Reading an antibody interface with a bacterial disulfide oxidoreductase

The target is a bacterial disulfide oxidoreductase: MRRTEDGKLEVFVYGTGIICASCVNAPSSEETASWLQSLFNRKYGEQIHVRYIDFQKPTNEEEKAFARRMMLEDLWYPVVLIEDEIVTEGNPNLKKIFKKLDQLGIKPIEDE

The starting binder is an antibody Fv: VH: EVTLKESGPALVKPTQTLTLTCTFSGFSLATVKFKAGWIRQPPGKALEWLANIDSRDDKDYNPSLKNRLTISKDTSKNQVVLTMTNMDPVDTATYYCARIRVIALAVWGQGTMVTVSS VL: DIQMTQSPSSLSASVGDRVTITCLASEDVDYALAWYQQKPGKAPKLLIYAAYKLPSGVPSRFSGSGSGTDYTLTISSLQPEDFATYYCQQFYDLPYTFGGGTKVEIK

Predicted complex (target, then binder):
Amino acid sequence: MRRTEDGKLEVFVYGTGIICASCVNAPSSEETASWLQSLFNRKYGEQIHVRYIDFQKPTNEEEKAFARRMMLEDLWYPVVLIEDEIVTEGNPNLKKIFKKLDQLGIKPIEDE
Amino acid sequence: EVTLKESGPALVKPTQTLTLTCTFSGFSLATVKFKAGWIRQPPGKALEWLANIDSRDDKDYNPSLKNRLTISKDTSKNQVVLTMTNMDPVDTATYYCARIRVIALAVWGQGTMVTVSS
Amino acid sequence: DIQMTQSPSSLSASVGDRVTITCLASEDVDYALAWYQQKPGKAPKLLIYAAYKLPSGVPSRFSGSGSGTDYTLTISSLQPEDFATYYCQQFYDLPYTFGGGTKVEIK
């Protein structure tokens, strides 16, 4: 299970900051990552860290490899990865995301 | 700015097939990833979701209407199309198309009123 | 199908009032809930997505809260332009059902 140094599960969001006319009135990929972090904080507390990766500015070989895959397969960013698996692309599918987290044993906080 | 506009007949007779088009302005459906849906609202009543389509041609239909609905896209005309068969007076409503972003109907068309009567 | 029950169906309020509208889902919708505002003769407008997030351009007096089956839209200080009908919608599972609406009227 991919975890931060303080033990949080990492959820990866690949996207880009490029603004196009079709992106008006829609959140950017980075904004999508930010609201996913906020949503996970409300539902799961401190258990999850969302990491945003700009696929046009990869910083290591793993990120470069996935960025190439996004371009070759024409993946619909933002792309959400959990445990190296694409869980959703484009508009986030919360049911699929929460199902994946449940399968990994990540439990909601009780005062939800 | 992305805008959507519905077009189609204002009056349809019972049993006829309704065809509605949603024309996108502000980006090309042929080159930009999208998800769009159709919603209706009978006069004075609540909203009802009908169908979705995305750029990969994945489609979802309201199960209560699935045998009557067909959603498609025509990227050469920048349009999403809804077809609804066997119209009945209870189907009288304003029909909206909308762009789906971040699990919501983010941008709505102005709506088109369709009356079904003899 | 997930049933969405809004309450109240209508309310009367004065400018400056705090208004609270409730949406109950028949099953857990896990924050996959949106709120829309609709003025007479107009298309609905998105106010809240993911239960609590405000799109760019929506005034900060609007807020969403709740979890599980129970969700709330709050208008902290009602303005003249806020007199409208409000709808919730779940995006958790097909069909994506709406609440019955809450009409907010001038007192």
């Amino acid at each position: 299970m991919r975890r931060t140094e303080d033990g949080k599960l990492e959820v990866f969001v690949y996207g880009t900051g490029i603004i196009c006319a079709s992106c008006v009135n829609a959140p950017s990929s980075e904004e999508t990552a930010s609201w996913l972090q906020s949503l996970f904080n409300r539902k799961y507390g401190e258990q999850i860290h969302v990491r945003y990766i700009d696929f046009q500015k990869p910083t290591n070989e793993e990120e470069k490899a996935f960025a190439r895959r996004m371009m070759l397969e024409d993946l619909w960013y933002p792309v959400v990865l959990i445990e190296d698996e694409i869980v959703t692309e484009g508009n986030p599918n919360l049911k699929k995301i929460f199902k994946k987290l449940d399968q990994l044993g990540i439990k909601p906080i009780e005062d939800e | 700015e992305v805008t959507l506009k519905e077009s189609g007949p204002a009056l349809v007779k019972p049993t006829q097939t309704l065809t509605l088009t949603c024309t996108f302005s502000g980006f090309s459906l042929a080159t930009v990833k999208f998800k769009a849906g159709w919603i209706r609202q009978p006069p004075g009543k609540a909203l009802e979701w009908l169908a979705n389509i995305d750029s990969r041609d994945d489609k979802d239909y309201n199960p209560s209407l699935k045998n009557r609905l067909t959603i498609s896209k025509d990227t050469s005309k920048n349009q999403v199309v809804l077809t609804m068969t066997n119209m009945d007076p209870v189907d009288t409503a304003t029909y909206y198309c909308a762009r789906i972003r971040v699990i919501a109907l983010a941008v709505w068309g102005q709506g088109t009123m369709v009356t079904v009567s003899s | 199908d997930i049933q969405m029950t809004q309450s109240p169906s209508s309310l009367s309020a004065s400018v400056g009032d705090r208004v609270t509208i409730t949406c109950l889902a028949s099953e857990d919708v896990d924050y996959a809930l949106a709120w829309y505002q609709q003025k007479p003769g107009k298309a609905p407008k998105l106010l809240i997505y993911a239960a609590y997030k405000l799109p760019s351009g929506v005034p900060s007096r609007f807020s969403g809260s709740g979890s599980g089956t129970d969700y709330t839209l709050t208008i902290s200080s009602l303005q003249p332009e806020d007199f409208a009908t409000y709808y919730c919608q779940q995006f958790y599972d097909l069909p994506y059902t709406f609440g019955g609406g809450t009409k907010v009227e001038i007192k």

Binder residues carry HC for the heavy chain or LC for the light chain, and residues without either prefix belong to the target. Numbering runs sequentially along each chain, with no antibody scheme.

The light chain faces a helical surface, where hydrophobic W35, L39, L94 and F98 lie among positively charged R42, K43 and K95. The heavy chain mostly meets loop residues, including P27, D74, W76 and N91, along with E89 on a strand.

None of these binders has been made or tested, so structures and binding effects alike are predictions. Each step changes the parent, the best design so far, and is compared with it.

Step 1. What happens with LC Y52->F, which removes a hydroxyl from CDR-L2?

Result: Predicted affinity is higher, and the variant becomes the parent. The tyrosine lies against S38, L39 and R42 and hydrogen bonds to the backbone of S38 and L39. Phenylalanine keeps the packing and gives up the bonds. The ring seems to be the useful part, perhaps because the hydroxyl's bonds do not repay the cost of taking it out of water.

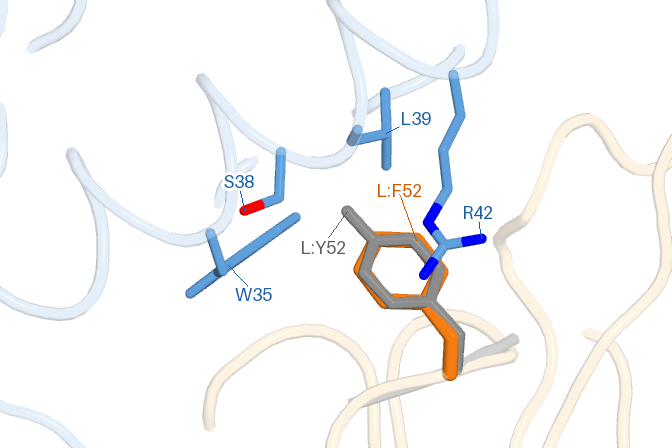
LC Y52->F beside W35, S38, L39 and R42, with the old side chain in gray, the new one in orange and target residues in blue. Only one of the repeated predictions is pictured each time, with dashes for its possible hydrogen bonds; some don't hold up in repeat predictions, and the text doesn't count them.

Step 2. How does HC R56->K fare in CDR-H2?

Result: It ranks about the same, so the parent stays. Arginine forms a salt bridge with E89, and lysine forms one too. The target's carboxylate appears to have little preference between the flat guanidinium group and the compact amine.

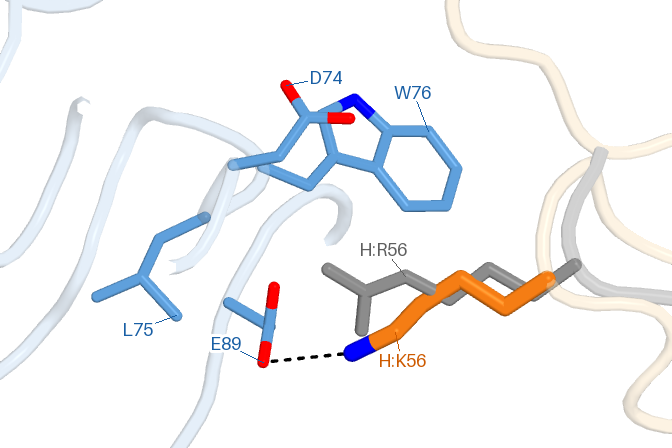
HC R56->K near D74, L75, W76 and E89.

Step 3. What does a larger ring in CDR-L3, LC Y92->W, do?

Result: Computed binding goes up, and the change is carried forward. Tyrosine rests only on K95, while tryptophan also reaches L94 and F98. The broader indole probably helps by covering hydrophobic helix surface that the smaller ring cannot span.

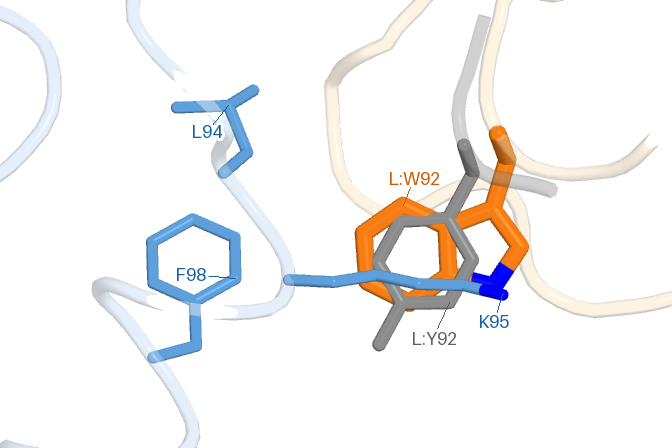
LC Y92->W with L94, K95 and F98.

Step 4. What comes of pairing LC D30->E with LC A50->F?

Result: The pair ranks far worse and is dropped. In the parent, LC D30 in CDR-L1 forms a salt bridge with K43 and touches F98, while LC A50 in CDR-L2 sits against W35. The variant cannot be placed reliably on the target, so its contacts are unknown. A phenyl ring might crowd W35 and a longer acid might fit K43 poorly, but this step cannot separate the two.

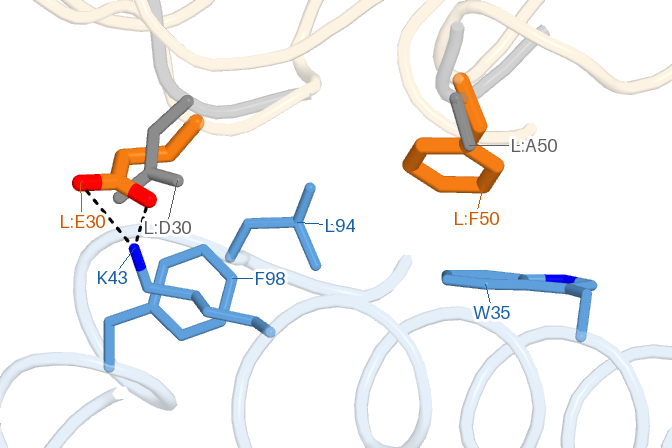
LC D30->E and LC A50->F with W35, K43, L94 and F98.

Step 5. How does the interface respond to HC K33->L in CDR-H1?

Result: Predicted affinity is far lower, and the lysine stays. It pairs with the charge of D74 and lies along W76. Leucine touches W76 and Y77 but has nothing to offer the acid. Contacts also shift elsewhere: HC I100 loses its backbone hydrogen bond to N91, and HC R101 leaves A26 and P27 for a salt bridge with E31. The missing charge pair is a likely cause, though the wider rearrangement may contribute.

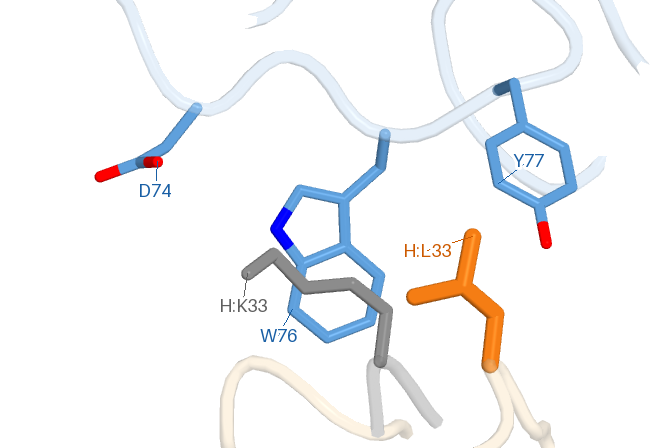
HC K33->L next to D74, W76 and Y77.

Step 6. What about HC F27->T together with LC A50->L?

Result: The modelled interface deteriorates, and neither change is kept. HC position 27, in CDR-H1, has no consistent contact with the target in either parent or variant. The new leucine touches L94 as well as W35, but HC I103 trades its contact with W35 for one with P92, and HC I100 loses its bond to N91. The contacts cast suspicion on the leucine, without isolating it.

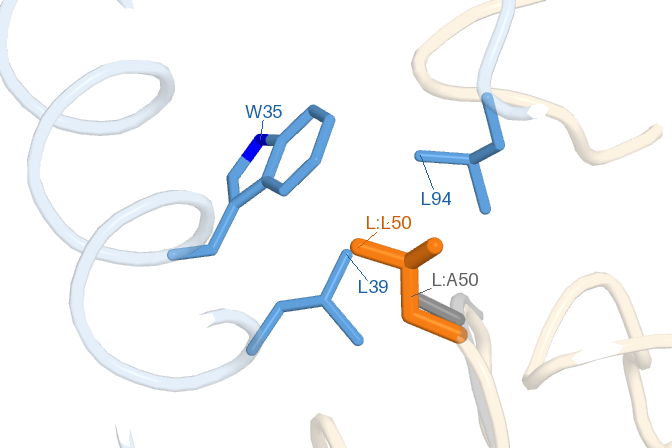
LC A50->L among W35, L39 and L94.

Step 7. What does LC A50->L do on its own?

Result: It ranks worse, so alanine remains. Leucine still meets W35, yet HC I103 again loses that residue, and the hydrogen bonds from HC I100 to N91 and HC R101 to P27 disappear. This change is therefore enough to do harm. Extra bulk here plausibly interferes with the way CDR-H3 settles around the same tryptophan.

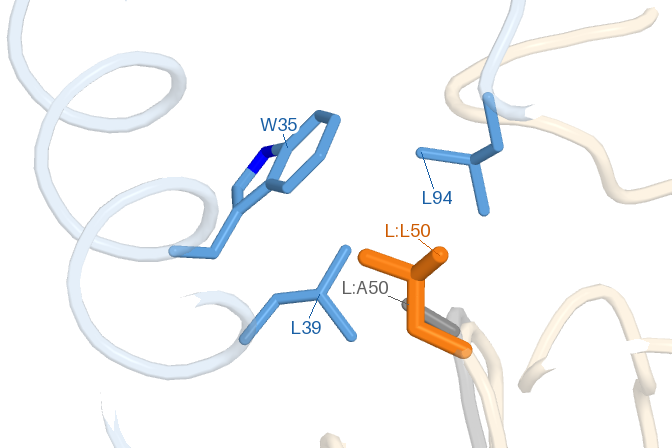
The single change LC A50->L, with W35, L39 and L94.

Step 8. Does HC F34->M in CDR-H1 make a difference?

Result: Computed binding is essentially unchanged, and the parent stands. Both phenylalanine and methionine only graze W76. With so little contact, exchanging one hydrophobic side chain for another seems to matter little to the target.

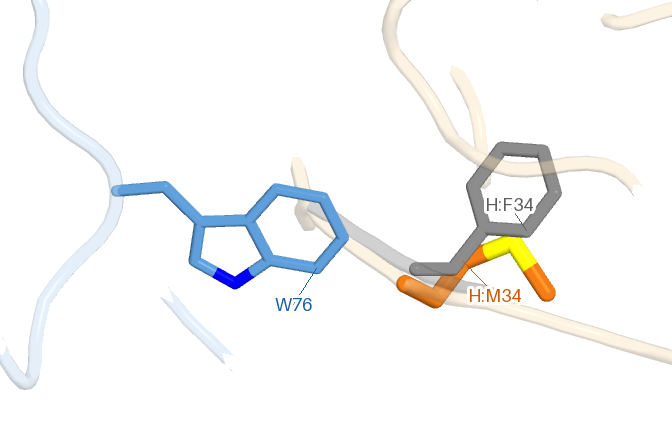
HC F34->M near W76.

Step 9. What follows from LC F52->Y, which puts the hydroxyl back?

Result: The change is predicted to diminish binding, so phenylalanine is retained. Tyrosine hydrogen bonds to the L39 backbone and stays against L39 and R42, but here it no longer packs with S38. HC R101 also loses its bond to P27. The outcome agrees with step 1: an added hydrogen bond is not necessarily a net gain.

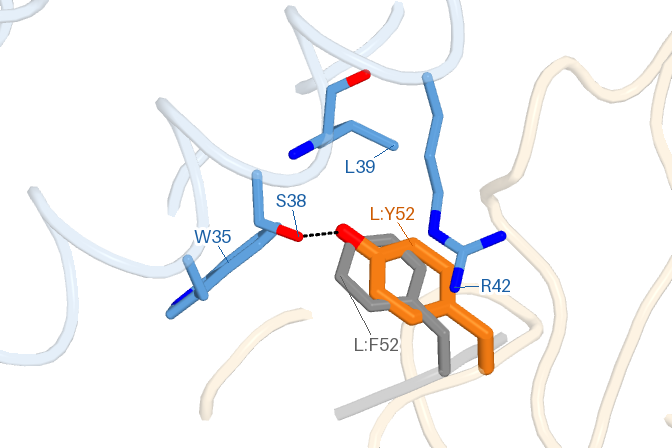
LC F52->Y alongside W35, S38, L39 and R42.

Step 10. How does LC Y31->W play out in CDR-L1?

Result: Computed binding goes down, and the variant is set aside. Both rings lie against L39, R42 and K43, so the local contacts do not explain the drop. The bond from HC R101 to P27 is lost, which may signal a shift in fit around the larger ring without being the cause.

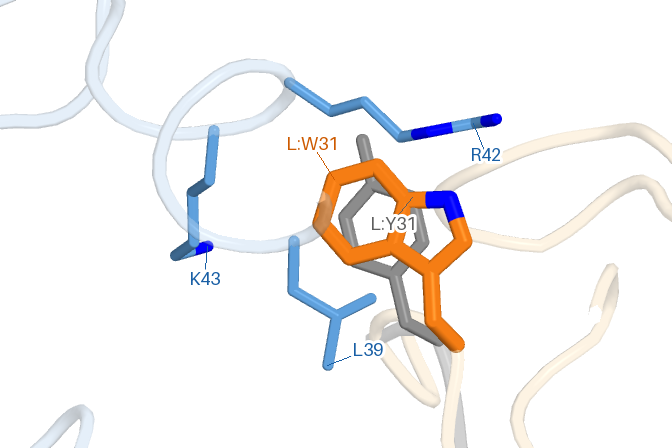
LC Y31->W with L39, R42 and K43.

Step 11. What if CDR-L2 takes both LC A50->D and LC F52->I?

Result: Predicted affinity falls sharply, and the parent is kept. Its alanine contacts W35 and its phenylalanine covers S38, L39 and R42, whereas the variant yields no trustworthy bound structure. Burying a charge beside W35 could be costly, as could replacing a flat ring with a branched chain. Either or both may be responsible.

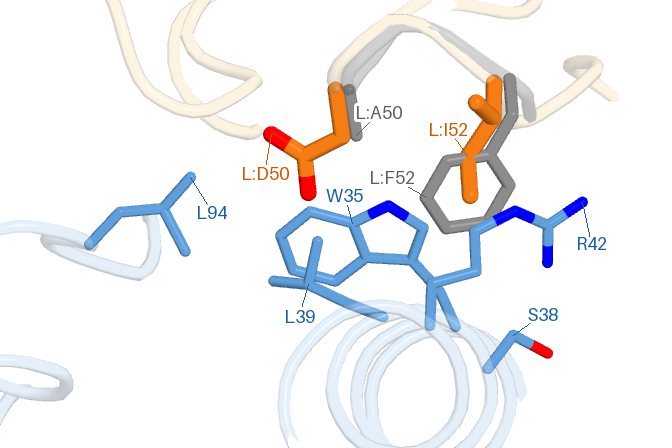
LC A50->D and LC F52->I laid onto the parent's pose, with W35, S38, L39, R42 and L94.

Step 12. Where does an aliphatic side chain, LC Y31->I, leave the design?

Result: It ranks far worse, and tyrosine stays. The ring spans L39, R42 and K43, but with isoleucine the binding geometry is too uncertain to read. Arginine and lysine have long nonpolar stems that can lie along an aromatic face, which isoleucine lacks. Since tryptophan also loses ground, this site seems to favor the particular size and shape of tyrosine.

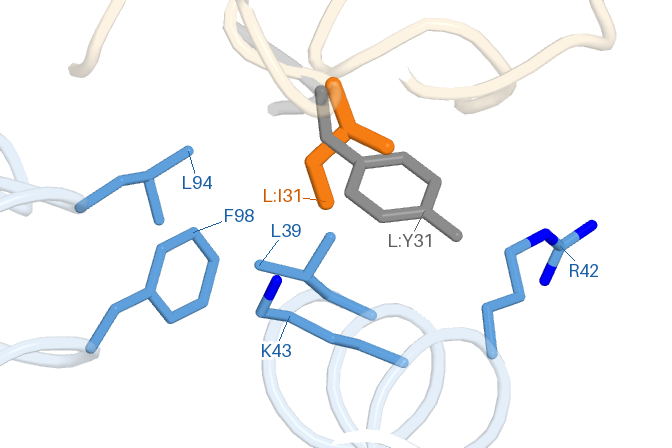
LC Y31->I laid onto the parent's pose, with L39, R42, K43, L94 and F98.

Step 13. What is the effect of HC R56->Y plus LC P55->Q?

Result: Predicted affinity holds about level, and neither is adopted. Tyrosine replaces the E89 salt bridge with a hydrogen bond and leans on W76 and E89. In CDR-L2, glutamine bonds to the N25 backbone, where proline had no lasting contact. HC K33 also gains a bond to the D74 backbone. These gains may offset the lost charge pair, or both changes may simply be neutral.

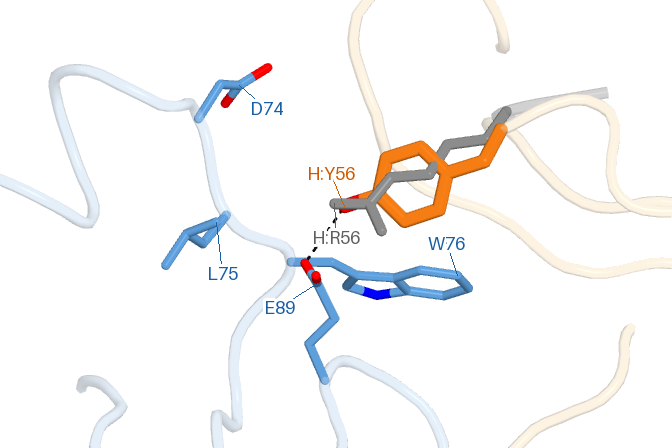
HC R56->Y near D74, L75, W76 and E89.

Step 14. Does moving a methyl branch in CDR-H3, with HC I103->L, matter?

Result: The variant ranks worse and is not kept. Isoleucine touches both W35 and L94, while leucine holds only L94. The two are the same size and similarly hydrophobic, so shape is the likely explanation. Contact between this position and W35 is also lost in steps 6 and 7.

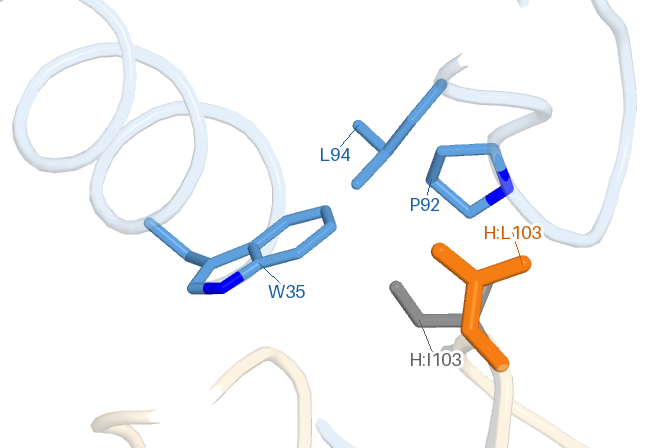
HC I103->L with W35, P92 and L94.

Step 15. How does the design fare with HC K35->E and LC K53->N?

Result: The modelled interface improves, and both changes enter the parent. In CDR-H1, HC K35 only brushes W76 and N91, whereas glutamate hydrogen bonds to N91. In CDR-L2, asparagine keeps the lysine's contact with the target's W35. HC I103 also picks up P92. The new bond is an appealing explanation, and shedding positive charge may help near a basic surface, but neither change is tested alone.

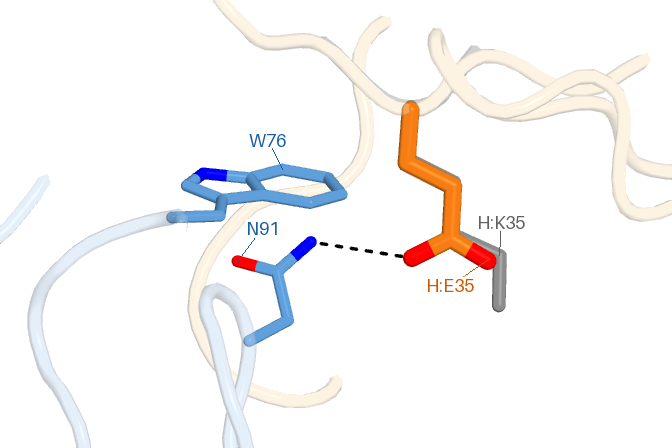
HC K35->E beside W76 and N91.

Step 16. What does LC A32->L bring to CDR-L1?

Result: Predicted affinity is lower, so alanine is retained. Alanine hardly reaches L94, and leucine packs against it. However, LC W92 loses L94, HC I103 loses W35 and HC D54 loses W76. New contacts from HC K33 to D74 and LC W92 to K95 apparently do not compensate. The leucine seems to take space that its neighbors were already using well.

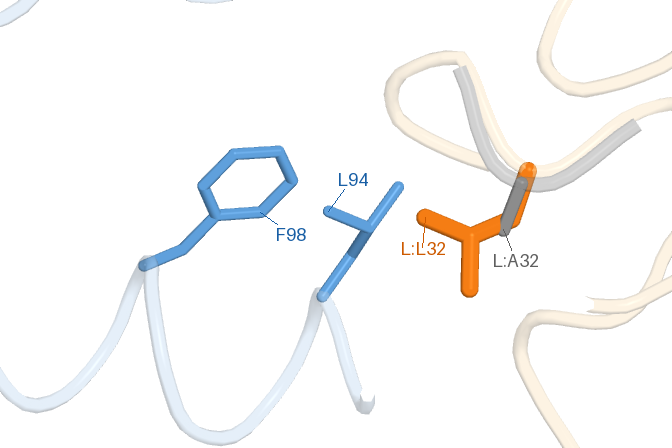
LC A32->L with L94 and F98.

Step 17. How does the reversal LC W92->Y behave in the current parent?

Result: Computed binding goes down, and tryptophan stays. Tyrosine keeps K95 but gives up L94 and F98, while HC K33 gains contact with D74. This mirrors step 3 and supports the idea that the indole earns its place by covering the hydrophobic patch.

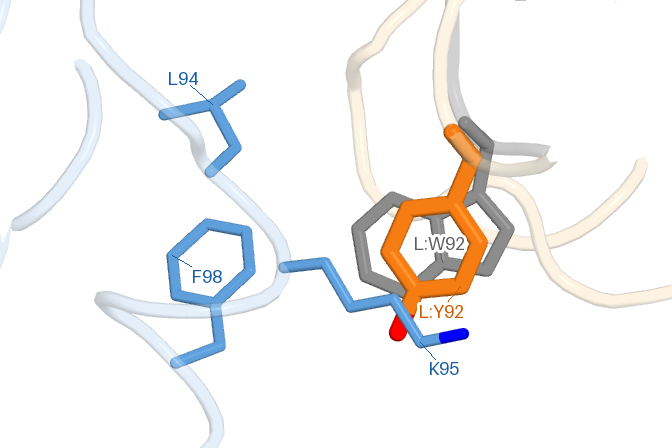
LC W92->Y next to L94, K95 and F98.

Step 18. What happens when CDR-H3 loses a charge through HC R101->Q?

Result: The ranking is about the same, and the parent remains. Glutamine keeps the contact with A26 but lacks arginine's hydrogen bond to the P27 backbone. Meanwhile, HC K33 gains a bond to the D74 backbone. The P27 bond looks dispensable, which cautions against blaming earlier declines on its loss.

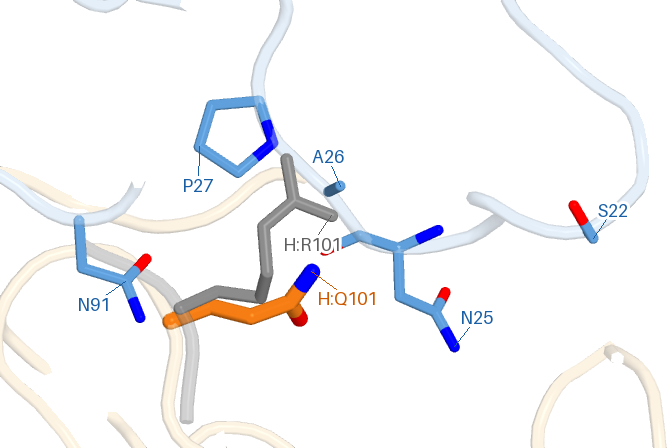
HC R101->Q among S22, N25, A26, P27 and N91.

The best design overall comes from step 15. It carries LC Y52->F, LC Y92->W, HC K35->E and LC K53->N, ranks far better than the start, and has a confidently predicted interface.

Its sequence is: VH: EVTLKESGPALVKPTQTLTLTCTFSGFSLATVKFEAGWIRQPPGKALEWLANIDSRDDKDYNPSLKNRLTISKDTSKNQVVLTMTNMDPVDTATYYCARIRVIALAVWGQGTMVTVSS VL: DIQMTQSPSSLSASVGDRVTITCLASEDVDYALAWYQQKPGKAPKLLIYAAFNLPSGVPSRFSGSGSGTDYTLTISSLQPEDFATYYCQQFWDLPYTFGGGTKVEIK

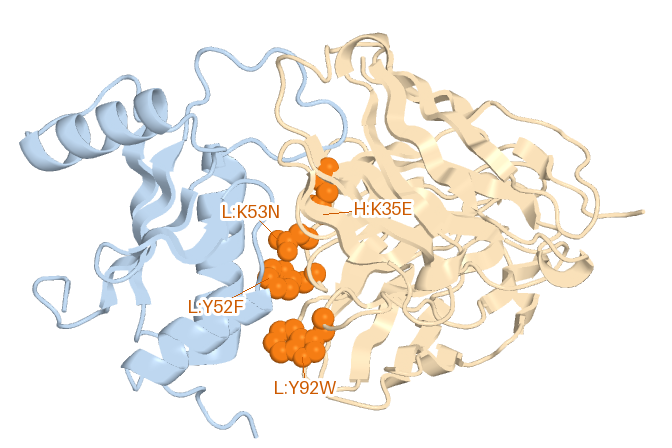
The whole final complex, with the target in pale blue, the binder in pale orange and side chains that differ from the start as orange spheres.

So what does this target want from a binder? Along its helices, the predictions favor aromatic rings matched to each patch: tryptophan at LC 92 over L94, K95 and F98, phenylalanine at LC 52 against S38, L39 and R42, and tyrosine at LC 31 across L39, R42 and K43. Around W35 and L94 they favor isoleucine at HC 103, with small alanines at LC 50 and LC 32 that appear to leave it room.

Among polar contacts, the clearest predicted preference is for lysine at HC 33, facing D74. The best design also pairs LC D30 with K43 and LC D93 with K95, and holds N91 through HC E35 and the backbone of HC I100 and HC V102. Glutamate at HC 35 is supported only together with asparagine at LC 53. HC positions 34, 56 and 101 tolerate the replacements tried, with no clear gain.

The predictions argue against adding bulk at LC 32 or LC 50, swapping the charge at HC 33 for a hydrophobic chain, removing the ring at LC 31, or restoring the hydroxyl at LC 52. A recurring warning sign is the loss of contact between HC 103 and W35, which accompanies lower predicted affinity each time it appears.